# A nanobody against a DUF3240 domain-containing protein

The nanobody covered a face of this DUF3240 domain-containing protein made up of several strands, a neighboring loop, and the loop and short helix near the C-terminus. The surface mixed aromatic and aliphatic patches with charged side chains. All structures and outcomes here were computed, so statements about binding are predictions and were never measured.

Target sequence: MIIITKIKFNVTLGLENSNWDLFCIEKELELDFIPDIEDIIEDNGLHFKIESRKFNILERYVTIYLKDYTLINDTVKKDVLKRMEDSGWYYRDPAAYKLLEL

Starting nanobody: EVQLVESGGGLVQAGGSLRLSCAASGFTDGNYNAYWYRQAPGKEREWVAAITGSGNKVYADSVKGRFTISRDNSKNTVYLQMNSLKPEDTAVYYCNVGKKLSGSSFEFYWGQGTQVTVSS

Residues are numbered sequentially along each chain, without an antibody numbering scheme. A script chose the swaps, all in the binder, and each variant was built on the current lead and compared with it.

## CDR3 on the strands

S105E+F106W moved predicted binding upward, and both swaps were carried forward. Binder S105 had rested against target Y65. Glutamate kept that contact and formed a salt bridge with target K54, which binder E107 gave up. Binder F106 had lain on target T12, L22 and C24, and tryptophan extended this to F23 while hydrogen bonding to T12. A larger ring with an NH donor plausibly suited this mostly nonpolar patch, though the swaps shared the credit.

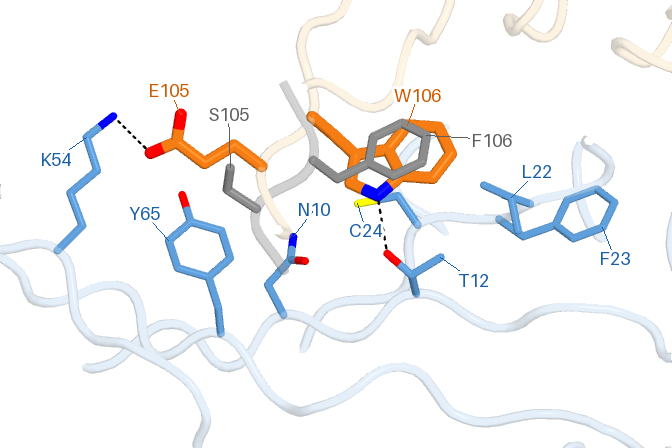
S105E and F106W near target T12, L22, F23, C24, K54 and Y65, with old side chains in gray, new ones in orange and target residues in blue. Here and below, any dashes link polar atoms that lie close in one sampled model; the description keeps to bonds found in a majority of the models.

## CDR1, CDR2 and CDR3 across the loop, helix and strands

With Y35K+S54T in place, predicted binding was weaker than for the current lead. Binder Y35, in CDR1, had spread over target D93, A95, A96 and L99. Lysine made a salt bridge to D93 but left the other residues. In CDR2, S54 had hydrogen bonded to target D21 through both backbone and side chain, whereas threonine only leaned on target S18. The new charge pair apparently did not repay these losses.

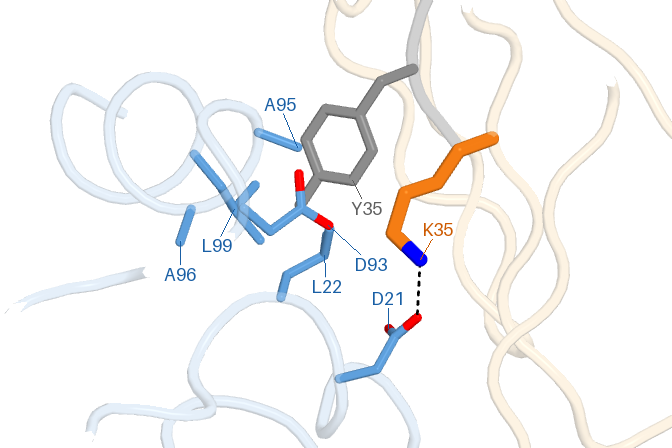
Y35K beside target D93, A95, A96 and L99.

G53S+S54R was unfavorable for predicted binding. Binder position 53 remained at the fringe of target D21. Arginine at 54 kept the backbone bond to D21 and reached the backbone of target N19, but lost serine's side-chain bond to D21. Binder N31 also left target W20, suggesting a poorer fit along this loop.

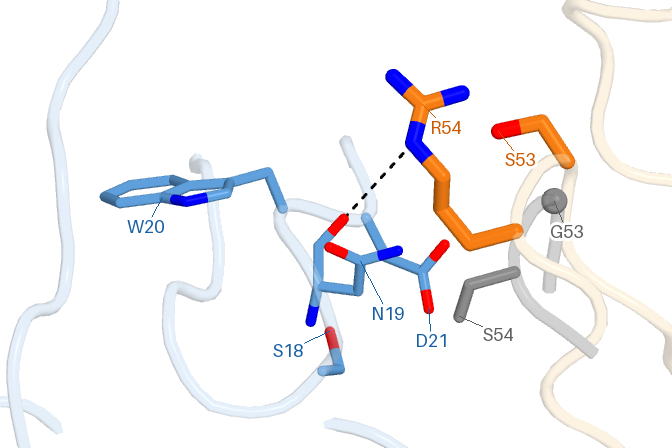
G53S and S54R with target S18, N19, W20 and D21.

V58P+E105G sent predicted binding sharply downward. Binder V58, in CDR2, had touched target K98, L99 and L102, while E105 had paired with target K54. The variant could not be placed reliably, so its contacts were unknown. Proline may have distorted the binder's strand, and glycine could not supply the salt bridge.

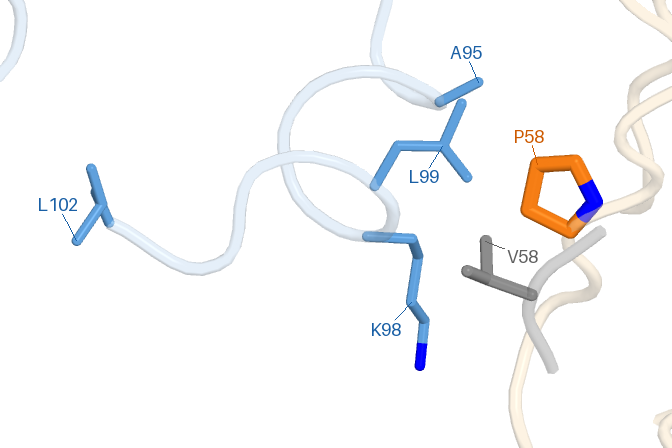
V58P near target A95, K98, L99 and L102.

With S54L+N96K, the model expected weaker binding than for the current lead. Leucine at binder 54 lay against target N19, W20 and D21 but gave up the hydrogen bonds to D21, a likely cost beside a carboxylate. N96, at the base of CDR3, had only grazed target D93, and lysine found no lasting partner. Binder Y35 and A50 also lost target L99.

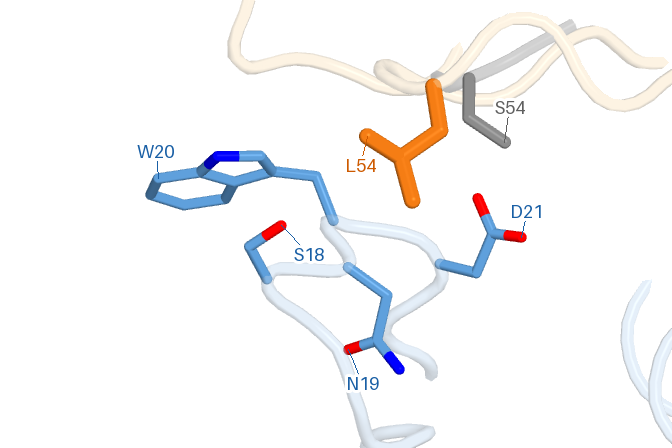
S54L beside target S18, N19, W20 and D21.

Y35F+F108S was roughly neutral for predicted binding and was not kept. Phenylalanine at binder 35 preserved tyrosine's contacts, suggesting that the ring mattered more than the hydroxyl. In CDR3, serine at 108 traded contact with target C24 and R92 for a hydrogen bond to target D93. Binder W106 gained target R92 but lost its bond to T12, so the exchanges may have balanced.

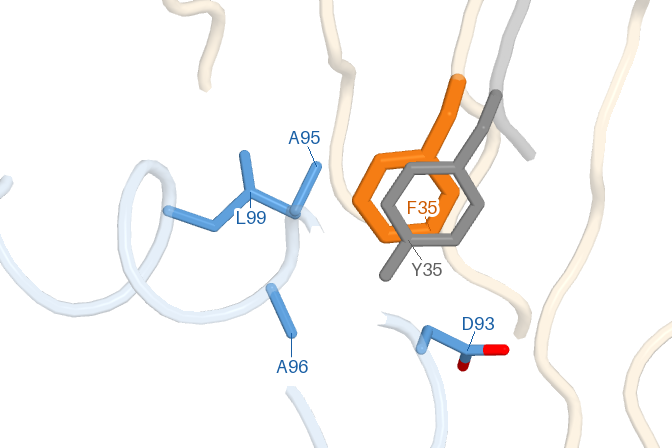
Y35F against target D93, A95, A96 and L99.

For N33I+N56D, the predicted direction was downward. Binder N33, in CDR1, had hydrogen bonded to the backbone of target L22. Isoleucine, lacking a polar group, touched target F23 instead. In CDR2, N56 had bonded to target D21 and contacted L102, while aspartate put a negative charge beside D21. Both the lost bonds and charge repulsion could have contributed.

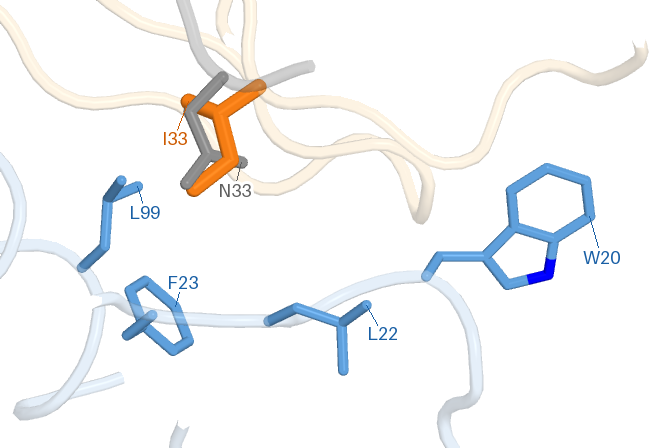
N33I near target W20, L22, F23 and L99.

With N56F+W106L in place, predicted binding was far weaker than for the current lead, and no dependable binding arrangement emerged. Phenylalanine could not reproduce the bond from binder N56 to target D21. Leucine lacked the broad ring and NH that binder W106 had presented to target T12, L22, F23 and C24. Either new bulk at 56 or lost coverage at 106 could have been responsible.

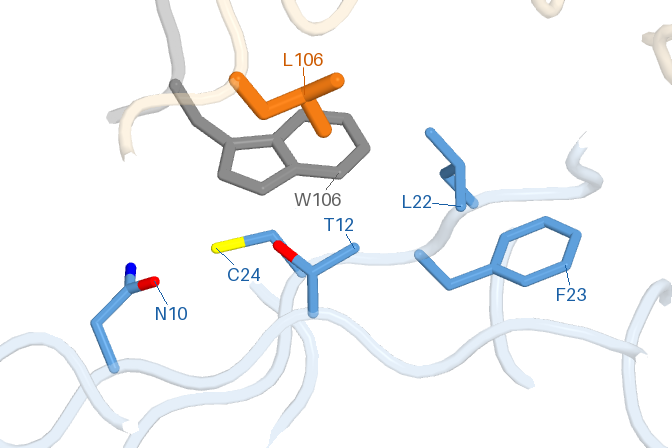
W106L with target N10, T12, L22, F23 and C24.

G53A+N56S was favorable for predicted binding and became the current lead. Binder G53 had only skimmed target W20 and D21. Alanine settled against W20, and its backbone hydrogen bonded to D21. Serine at 56 gave up asparagine's contacts with target D21 and L102, remaining just within reach of D21 and L99. The bond from 56 thus seemed dispensable, at least when 53 engaged the loop.

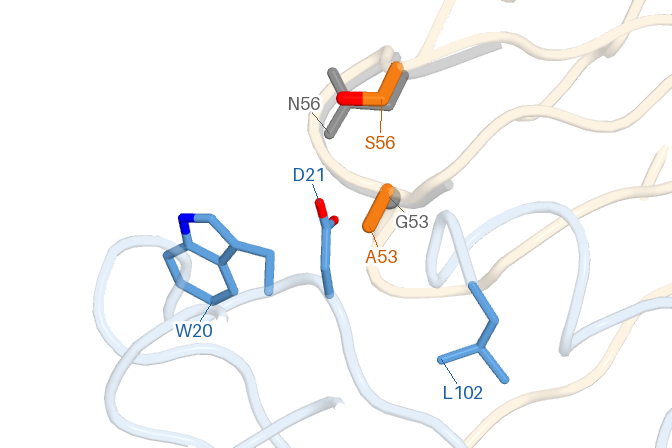
G53A and N56S near target W20, D21 and L102.

## CDR1 and its neighbors at the helix and loop

Y35R+S104I took predicted binding steeply downward. Like lysine earlier, arginine at binder 35 paired with target D93 and abandoned A95, A96 and L99. Framework residue Y37 lost its bond to the backbone of target A95. In CDR3, isoleucine at 104 still touched target Y65 but could not make serine's hydrogen bond to target E51. Again, a salt bridge seemed a poor substitute for the ring at 35.

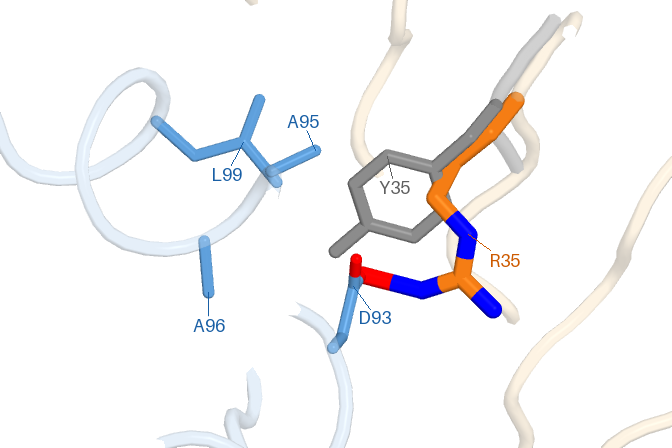
Y35R beside target D93, A95, A96 and L99.

With N33L+T52S, modelled binding was much weaker than for the current lead. Binder N33 lost its bond to the backbone of target L22 and its contact with L99. In CDR2, T52 had bonded to target D21 and touched L99, and serine here did neither. Both new side chains lay against target W20, while binder Y35 lost target A96 and L99. The binder appeared to have shifted, though either swap might have caused this.

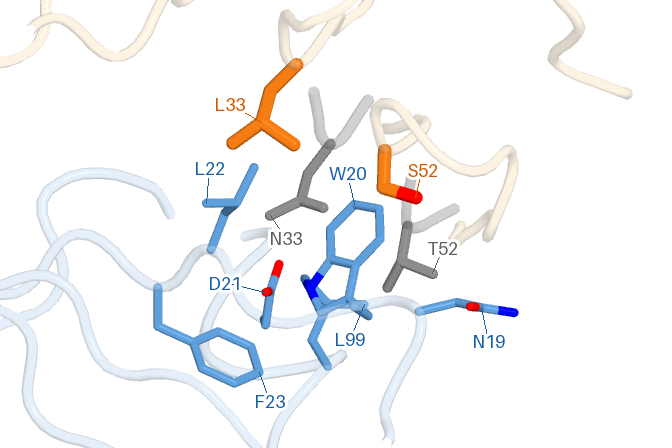
N33L and T52S among target W20, D21, L22, F23 and L99.

Y35L+E105P was strongly unfavorable for predicted binding. Of the target residues under binder Y35, leucine retained only A95. Proline at 105 lost target K54 and Y65, and neighboring binder S104 lost its bond to target E51. Leucine probably covered too little of the helix, and proline may have bent CDR3 away.

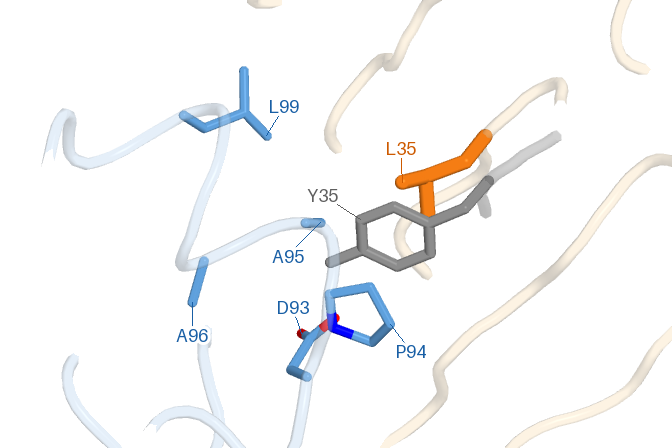
Y35L near target D93, P94, A95, A96 and L99.

## CDR3 and CDR2 around the central strands

For E105P+F108Y, predicted binding fell a long way. This time proline at binder 105 touched target Y65, but the salt bridge to target K54 was again absent. Tyrosine at 108 kept target R92 and lost phenylalanine's contacts with C24 and D93. Every variant that removed E105 had fared badly, pointing to a role for its charge, although each carried another swap.

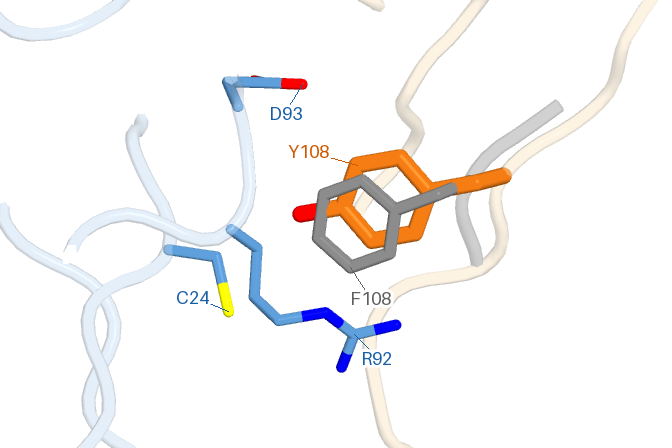
F108Y with target C24, R92 and D93.

With T52V+F108L in place, predicted binding was far below that of the current lead, and the model found no trustworthy placement. Valine resembled binder T52 in shape but lacked the hydroxyl that had bonded to target D21. Leucine removed the ring that binder F108 had laid on target C24, R92 and D93. Since serine at 108 had been tolerated in another pairing, the missing hydroxyl at 52 was the likelier cause.

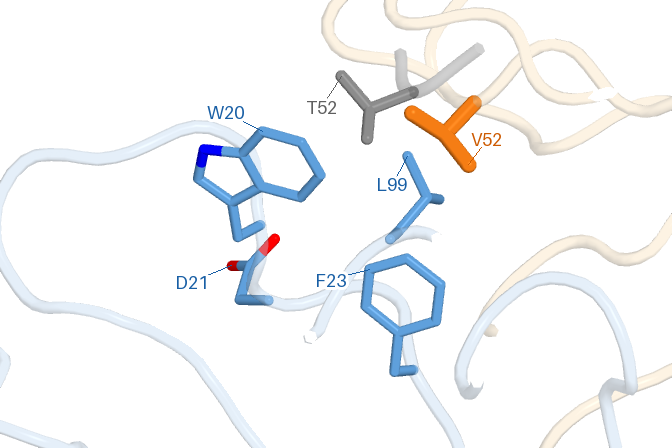
T52V near target W20, D21, F23 and L99.

N31H+I51K was unfavorable for computed binding. Histidine at binder 31, in CDR1, lay against target W20 as asparagine had. In CDR2, I51 had brushed target L99, and lysine made no persistent contact. Binder Y35 lost target A96, but these small changes did not clearly explain the result.

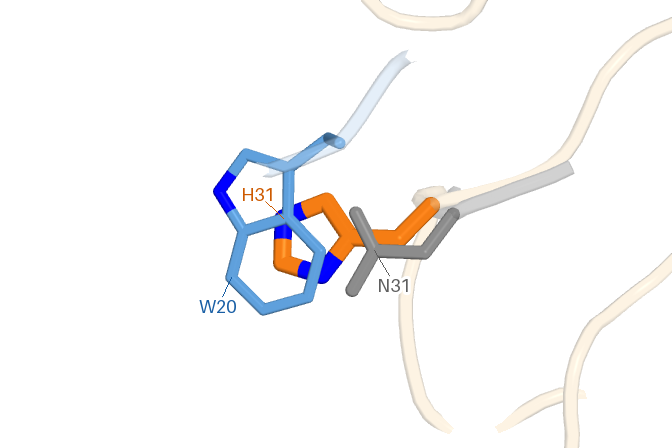
N31H beside target W20.

T52S+K100R moved predicted binding upward, and both swaps were kept. Serine at binder 52 preserved the hydrogen bond to target D21 and the contact with L99. In CDR3, arginine at 100 retained lysine's salt bridge to target D68 and contact with T12, while losing L22. The contacts offered no clear reason for the gain. Serine's success here did suggest that N33L had driven the earlier decline with N33L+T52S.

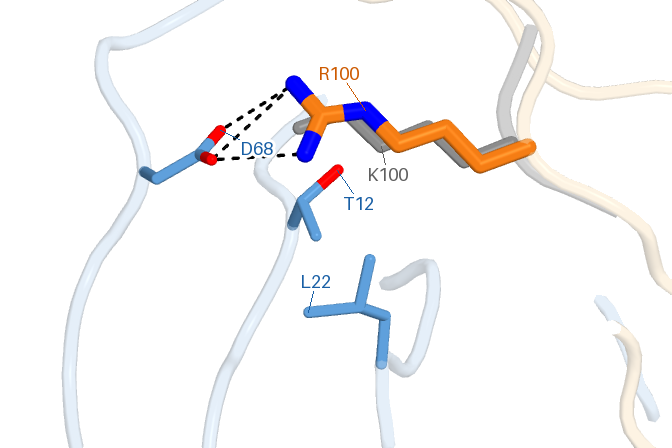
K100R with target T12, L22 and D68.

## The complete interface

The best design carried T52S+G53A+N56S+K100R+S105E+F106W. Its predicted binding was far better than the starting nanobody's, and its modelled interface was moderately confident.

Final nanobody: EVQLVESGGGLVQAGGSLRLSCAASGFTDGNYNAYWYRQAPGKEREWVAAISASGSKVYADSVKGRFTISRDNSKNTVYLQMNSLKPEDTAVYYCNVGKRLSGSEWEFYWGQGTQVTVSS

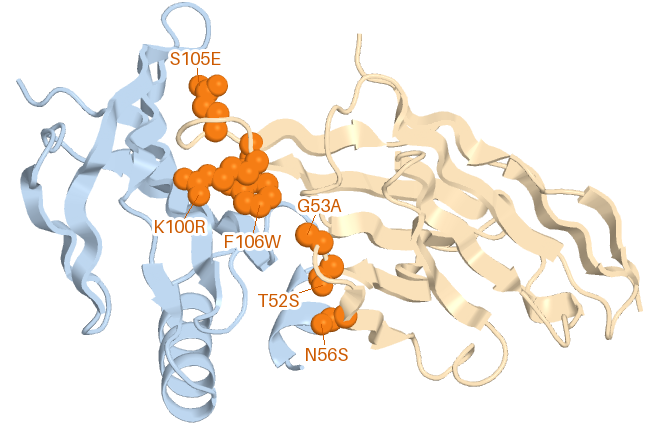
The whole final complex, with the target in pale blue, the binder in pale orange and side chains that differ from the start as orange spheres.

## What this target wants from a binder

Because swaps came in pairs, preferences at single positions remained inferences. On the strands, the predictions favored tryptophan at binder 106 over target T12, L22, F23 and C24. Around it they favored complementary polar groups: glutamate at 105 for target K54, serine at 104 for target E51, and a positive side chain at 100 for target D68.

Around target W20 and D21, they favored small CDR2 residues: a hydroxyl at binder 52, alanine at 53, and serine at 54 and 56. Asparagine at binder 33 supplied a bond to the backbone of target L22. At the target's helix, they favored an aromatic ring at binder 35, supported by binder Y37, W47, A50 and V58.

The predictions disfavored positive charge or leucine at binder 35, aliphatic residues at 33, larger side chains at 54, negative charge near target D21, and proline or glycine at 105. Designs generally fared worse when a new contact came at the price of aromatic coverage at 35 or 106, or of the hydrogen bonds from 33, 52 and 54.